# Minibinder substitutions against methylated-DNA--protein-cysteine methyltransferase

The target was methylated-DNA--protein-cysteine methyltransferase.

Target sequence: MYTGIFKSPIGLLKIEADNNAILSIRFSNTDIPEEVQHSNHPIIVEAITQMAEYFTGNRISFSLPLDINGTAFQKKVWQQVSTIKFGKTRTYSDIAYETGSEKAVRAVGNANSKNKFLIIIPCHRVVGSRGQLTGYSDGLWRKEWLLNHEKKLAAQTKPNHLSDRAGVIY

Starting binder: QDLKEYSEEMIELFKQLIKHSGKKRVQKFFKNFMERYKKNKSFFPKEVLEEVKKIYEKYLKKQ

Computed backbone of the complex, before any changes:
């Protein structure tokens, strides 16, 4: 198992990977311990690079191999969440409808709280029906920051510059 | 947001990119960063731009 630490504007991101895929990306509540070794494994290096590009406003989507584990329902939720484009939002009800059950709104929120791939699976882009920022297990201030970051950047780029291929803003 | 805090965040992000990315990725990032700055000079404080340029020039000397 390989580990990398990325210092983001909203906290330390701990990245864990094996030889084939990212296993998790989550916020750390502690300073970087002196004993933590940053891996030079290609998957860790690429993940840190894409995170740096996202936070600097030069990347709008990610291209990283993920080892996604969960129930069939959780995977359906995360798949639908992953379709929400940079700078856009969907409601919990929208996601519940797309997973085949309009009544599953609470279950969608619970699935989002189990997301192990923060930012890459963009659960921060799922909001309440009136745009309220409910439910983000790592703090609503981080969700607000991420949404404001994406809104600010999307307002500055021409529509034909928002490429979904490679994720780089030109 | 405090200008000093914002400047430190952007500079740290660029340092992390340089540390972990290959030369072509760093050069493409810097080109895109400069194009965005030209398009909207209020996007970053001038101090951030000058420090990013200084770091990039130092990076090129080491290559």
């Amino acid at each position: 198992m390989y580990t990398g630490i990325f210092k983001s504007p909203i906290g330390l991101l701990k990245i864990e990977a094996d030889n084939n895929a990212i296993l998790s990306i989550r916020f750390s509540n502690t300073d970087i311990p002196e004993e933590v070794q940053h891996s030079n494994h290609p998957i860790i290096v690429e993940a840190i690079t894409q995170m740096a590009e996202y936070f600097t406003g030069n990347r709008i989507s990610f291209s990283l191999p993920l080892d996604i584990n969960g129930t069939a329902f959780q995977k359906k939720v995360w798949q639908q969440v992953s379709t929400i484009k940079f700078g856009k939002t969907r409601t919990y009800s929208d996601i519940a409808y797309e997973t085949g059950s309009e009544k599953a709104v609470r279950a969608v929120g619970n699935a989002n709280s189990k997301n192990k791939f923060l930012i890459i699976i963009p659960c921060h882009r799922v909001v309440g029906s009136r745009g309220q920022l409910t439910g983000y297990s790592d703090g609503l201030w981080r969700k607000e920051w991420l949404l404001n970051h994406e809104k600010k950047l999307a307002a500055q780029t021409k529509p034909n510059h928002l490429s979904d291929r490679a994720g780089v803003i030109y | 947001q405090d200008l000093k805090e914002y400047s430190e965040e952007m500079i740290e992000l660029f340092k992390q990119l340089i540390k972990h990315s290959g030369k072509k990725r760093v050069q493409k990032f810097f080109k895109n960063f400069m194009e965005r700055y030209k398009k909207n000079k209020s996007f970053f404080p001038k101090e951030v731009l000058e420090e990013v340029k200084k770091i990039y020039e130092k990076y090129l000397k080491k290559q």

All structures and effects described here are model predictions, untested by experiment.

## Helices 1 and 2

The first design made the substitution L17F in helix 1 of the binder, where leucine rested against the target's Thr49 and Ala52. Introducing it was predicted to lower binding sharply. No reliable complex emerged, suggesting that a rigid aromatic ring was too bulky against this target helix.

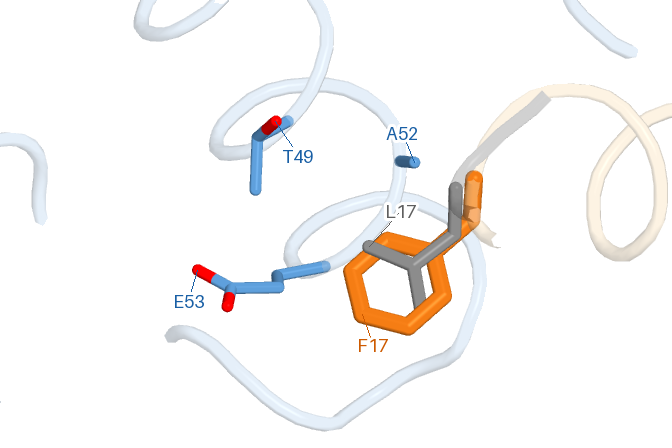
L17F near the target's Thr49, Ala52 and Glu53, with the old side chain gray, the new one orange and target residues blue. Here and below, any dashes link polar atoms that lie close in one sampled model; the text follows the consensus of the predictions, so the two can differ.

K39I replaced a helix 2 lysine that only grazed the target's Lys158. The binder kept roughly the same predicted affinity. Isoleucine grazed Lys158 too, so this position probably contributed little, and the starting sequence remained the parent.

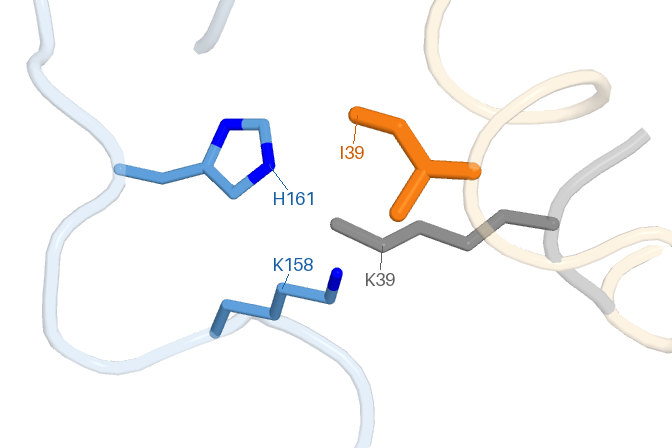
K39I with the target's Lys158 and His161.

K28W, also in helix 2, removed a lysine that lay against the target's Tyr170 and hydrogen-bonded to it. This design was predicted to bind far more loosely than the parent. Its placement was uncertain, but tryptophan may have been hard to accommodate in place of a slender, flexible chain.

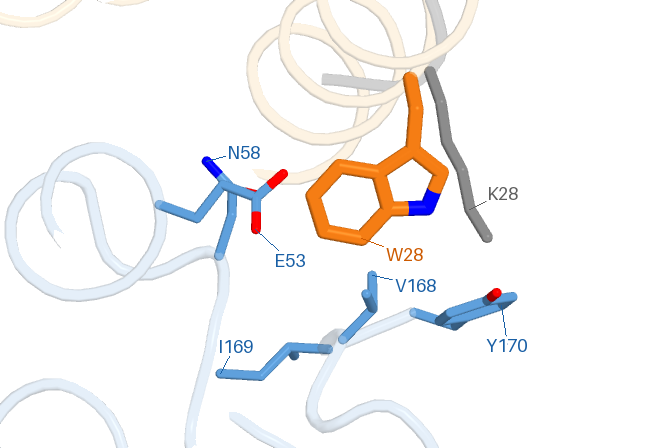
K28W laid onto the parent's pose, with the target's Val168, Ile169 and Tyr170.

K28P exchanged the same lysine, Tyr170's partner, for proline. Its predicted affinity came out behind the parent's, again without a dependable pose. Proline cannot supply lysine's hydrogen bond and may also have distorted the helix.

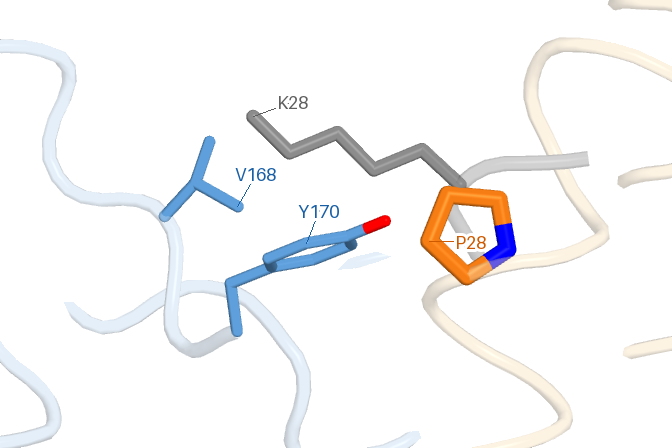
K28P with the target's Val168 and Tyr170.

The next design combined L13N, L17I and K28E. Leu13 had nestled among the target's Phe6, Pro9, Phe55 and Thr56, while Leu17 and Lys28 held the contacts described above. Together the substitutions were predicted to weaken binding greatly, and the binder found no clear position. Polar asparagine on a largely hydrophobic patch was a plausible cause, though not an isolated one.

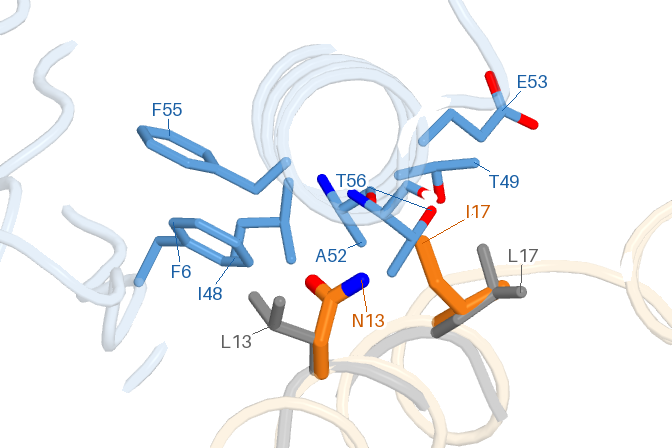
L13N and L17I laid onto the parent's pose, with target residues including Phe6, Ala52, Phe55 and Thr56.

## The loop after helix 1 and its neighbors

S21A removed a loop serine's hydrogen bond to the target's Thr49. It raised the predicted affinity, and this design became the parent. Alanine only brushed Thr49, so the contacts did not explain the gain. Perhaps the site favored a small residue with no hydroxyl to strip of water.

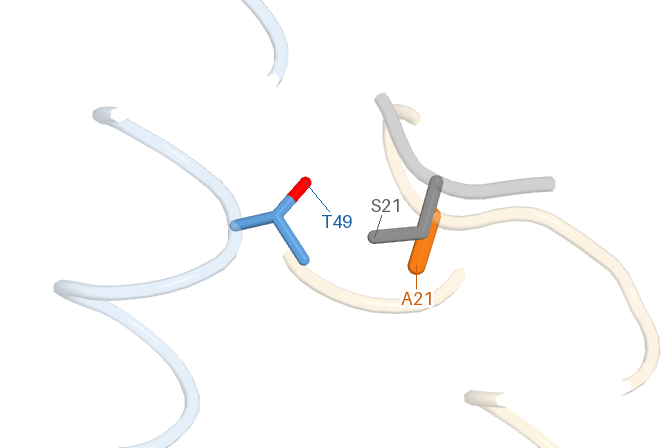
S21A beside the target's Thr49.

E9D, L17I and R25Y came together. Glu9 had touched the target's Pro9 and Leu17 its Ala52, while Arg25 in helix 2 lay on Thr49 and formed salt bridges with Glu46 and Glu53. The modelled binder was much looser than the parent and had no trustworthy pose. Tyrosine could not replace those charge pairs, although the other substitutions may have contributed.

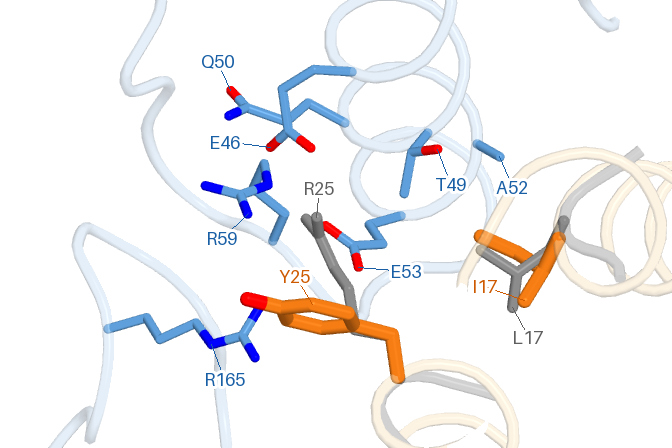
R25Y and L17I laid onto the parent's pose, with target residues including Glu46, Ala52 and Glu53.

Another design joined L13I, A21L and F29L. Leu13 had occupied the target's Phe6/Phe55 patch, Ala21 had skimmed Thr49, and Phe29 in helix 2 had leaned on Thr56 and Asn58. Predicted affinity fell far behind the parent's, with no convincing complex. All three remained hydrophobic, which pointed to shape as the problem without identifying the position.

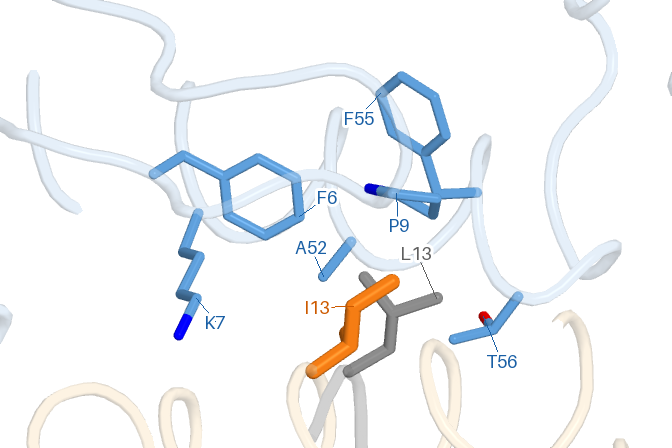
L13I with target residues including Phe6, Pro9, Phe55 and Thr56.

A21V enlarged the alanine beside the target's Thr49. Introducing it was predicted to cut binding severely, and no pose was well supported. Since serine and alanine had fitted while the valine and leucine designs fared badly, the site probably had room only for a small side chain.

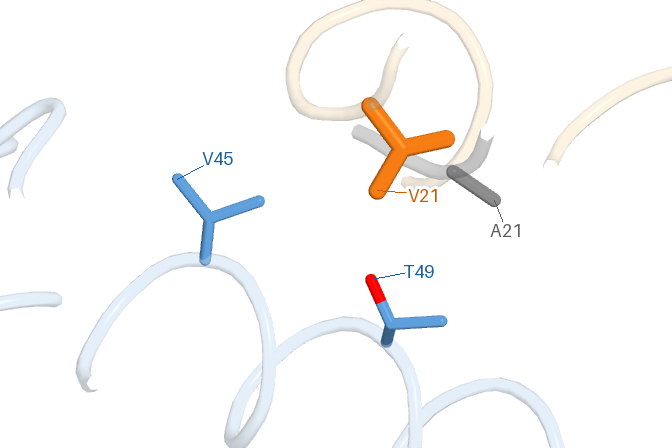
A21V with the target's Val45 and Thr49.

E12D, K28E and F29Y altered both helices. Glu12 had rested on the target's Lys7 and Phe29 on Thr56 and Asn58, whereas Lys28 had no consistent partner in this parent. The combination greatly lowered the expected affinity and left the placement unresolved. A shorter acid, a reversed charge or an added hydroxyl could each have been responsible.

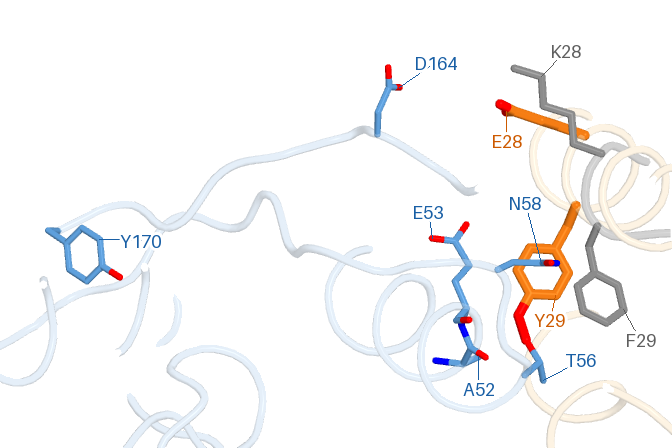
F29Y and K28E with target residues including Thr56, Asn58 and Tyr170.

H20Y changed a histidine at the end of helix 1 that sat against the target's Ile48. This design was predicted to bind more tightly and became the parent. Tyrosine kept Ile48, reached Val45 and hydrogen-bonded to the target's His38. Its larger ring likely covered more hydrophobic surface while placing the hydroxyl beside a polar partner.

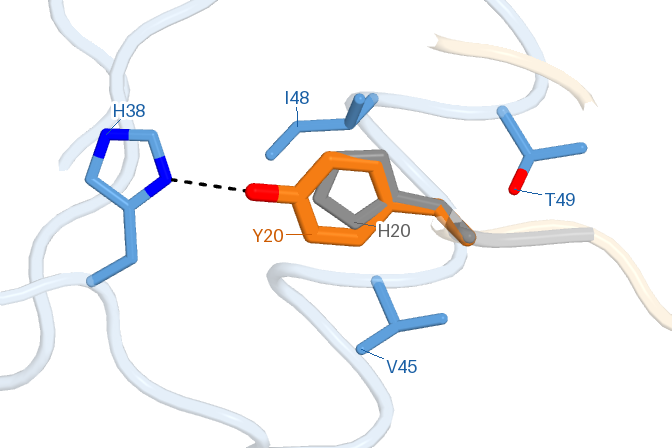
H20Y with the target's His38, Val45, Ile48 and Thr49.

## The Thr56 region, helix 3 and the interface edges

E9D, F29A and S42N followed. Glu9 had contacted the target's Pro9 and Phe29 its Thr56 and Asn58, while Ser42, in the second loop, had no lasting contact. Predicted affinity came out far ahead of the parent's, and all three substitutions were carried forward.

Asp9 kept the Pro9 contact, Ala29 touched only Asn58, and Asn42 stayed free of the target. The binder's Phe14 now reached Thr56, and its Arg36 gained contacts with Leu153 and Gln156, although its Asn32 left Tyr170. Removing the ring at position 29 may have let the helices settle closer, but no substitution could be credited alone.

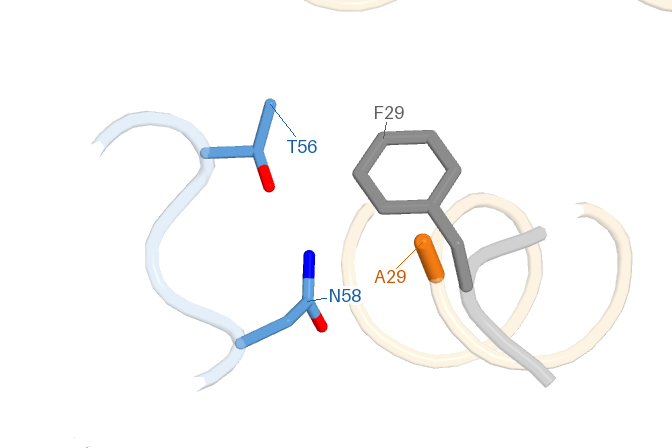
F29A with the target's Thr56 and Asn58.

V52I lengthened a helix 3 valine that made no regular contact with the target. It was predicted to lower binding. Isoleucine made none either, so the interface offered no explanation, though the binder's own packing may have suffered.

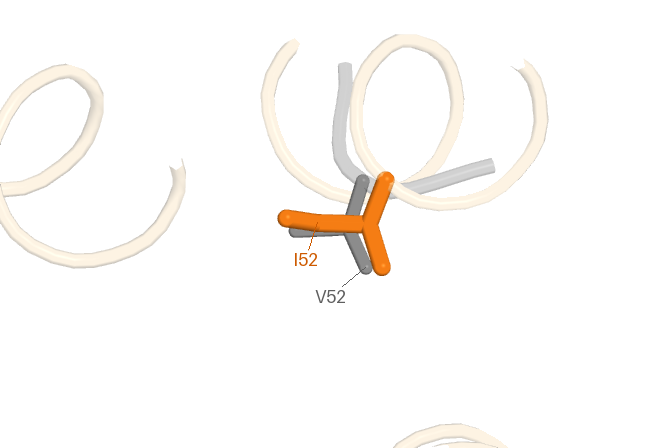
V52I, with no target residue close enough to be drawn.

L17S replaced the leucine resting on the target's Ala52. The predicted affinity dropped steeply. Serine scarcely reached Ala52, and the binder's Asn32 lost a hydrogen bond to the target's Ile169 backbone. Taken with the phenylalanine and isoleucine designs, this suggested that both leucine's size and its shape mattered.

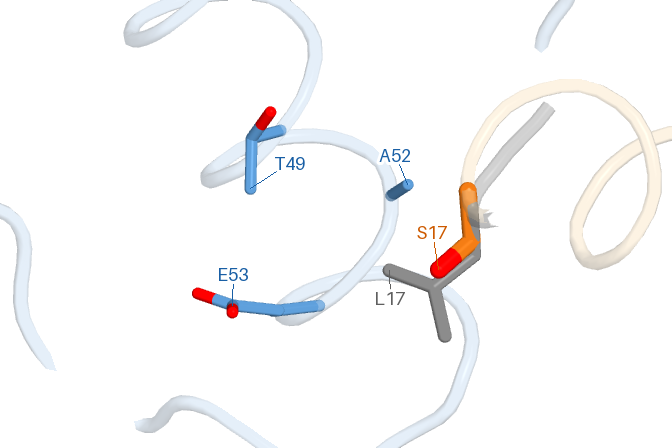
L17S with the target's Thr49, Ala52 and Glu53.

S7G, F14M and F43Y were combined next. In helix 1, Ser7 had no stable target contact and Phe14 touched Thr56. The loop residue Phe43 lay across the target's Lys152, Leu153 and Gln156, with a backbone hydrogen bond to Lys152. The modelled binder was looser than the parent. Gly7 made no contact, Met14 lost Thr56, Tyr43 only skimmed Lys152 and Gln156, and the binder's Arg36 let go of Gln156. Either the lost packing or glycine's weakening of the helix could have mattered.

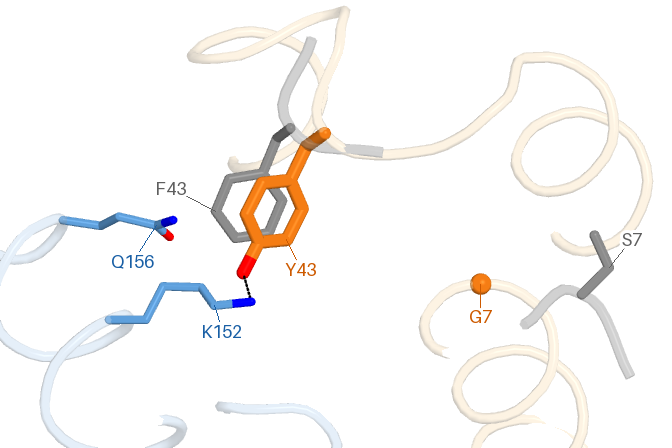
F43Y and S7G with the target's Lys152 and Gln156, the old binder laid onto the new pose.

## Helix 1 along Thr56 and the Phe6 strand

F14Y added a hydroxyl to the ring touching the target's Thr56. Predicted affinity came out about even with the parent's, and the substitution was not kept. Tyrosine held the same contact despite small shifts elsewhere, suggesting that either ring could serve.

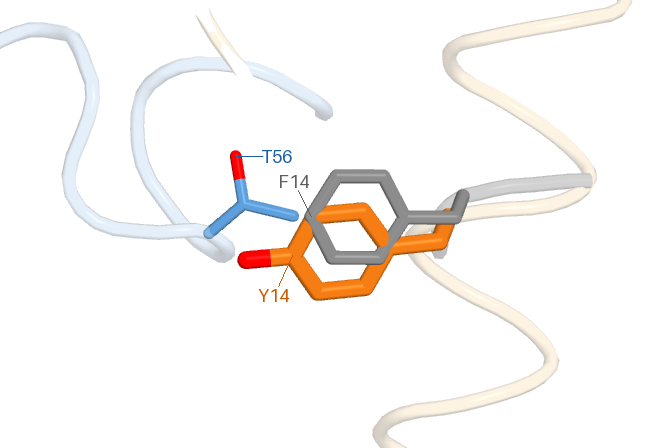
F14Y beside the target's Thr56.

Q16E changed a glutamine that lay on the target's Phe6 and Lys7 and hydrogen-bonded to the Lys7 backbone. It was predicted to reduce binding drastically. Glutamate kept only the Phe6 packing and sat near the target's Glu34, while the binder's Glu12 also lost Lys7. The likely reasons were charge repulsion and the loss of the amide's hydrogen bond donor.

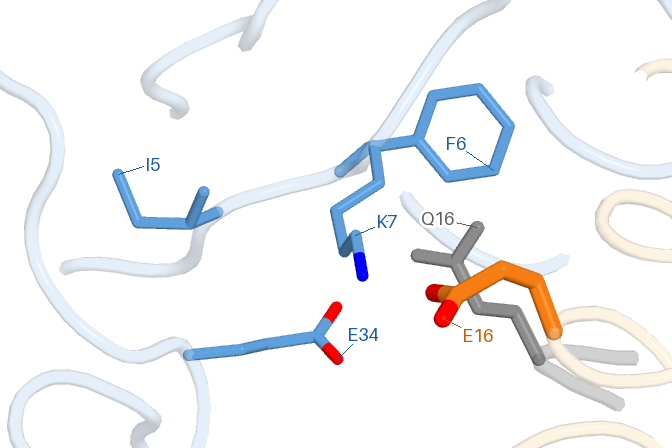
Q16E with the target's Ile5, Phe6, Lys7 and Glu34.

D9L, R25N and A29S changed the residues that met the target's Pro9, its Glu46/Glu53 pair and its Asn58, respectively. Expected affinity fell greatly, and no credible complex formed. Asparagine was too short and lacked the charge to preserve the salt bridges, a reasonable but unproven explanation.

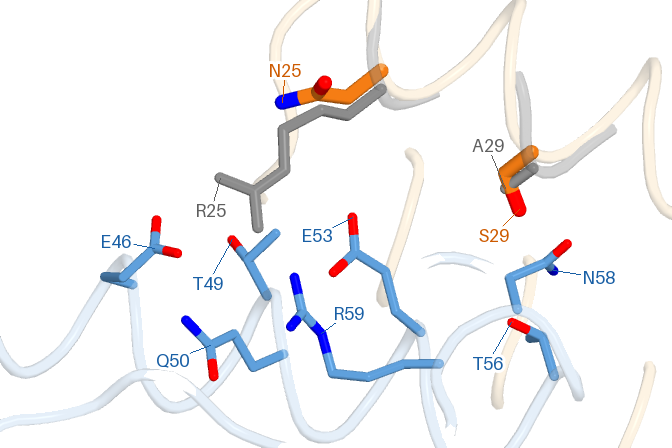
R25N and A29S laid onto the parent's pose, with target residues including Glu46, Glu53 and Asn58.

## What this target wants

The best design carried E9D, H20Y, S21A, F29A and S42N. It had a confidently modelled interface and was predicted to bind far better than the start.

Final binder: QDLKEYSEDMIELFKQLIKYAGKKRVQKAFKNFMERYKKNKNFFPKEVLEEVKKIYEKYLKKQ

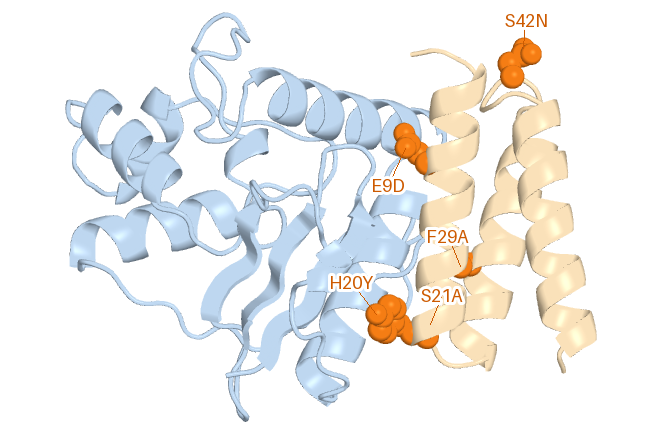
The final complex, with the target pale blue, the binder pale orange and side chains that differ from the start as orange spheres.

Along helix 1, the predictions favored Leu13 on the target's Phe6/Pro9/Phe55 patch, Leu17 against Ala52 and an aromatic ring at 14 against Thr56. They also favored a neutral amide at 16 for the Lys7 backbone, tyrosine at 20 to span Val45, Ile48 and His38, and a small alanine at 21.

In helix 2, the favored design kept Arg25 paired with the target's Glu46 and Glu53, Lys28 at Tyr170 and a compact Ala29 by Asn58. The binder's Asn32 and Arg36 hydrogen-bonded to the target's Asn58 and Thr56/Gly57 backbone, respectively, and its Phe43 covered Lys152, Leu153 and Gln156. The evidence for positions 13, 25, 29 and 43 came only from combined substitutions, and positions 32 and 36 were never varied.

The predictions argued against negative charge at 16, an aromatic or small polar residue at 17, added bulk at 21, and tryptophan or proline at 28. Even a slight enlargement away from the interface, at 52, carried a predicted cost.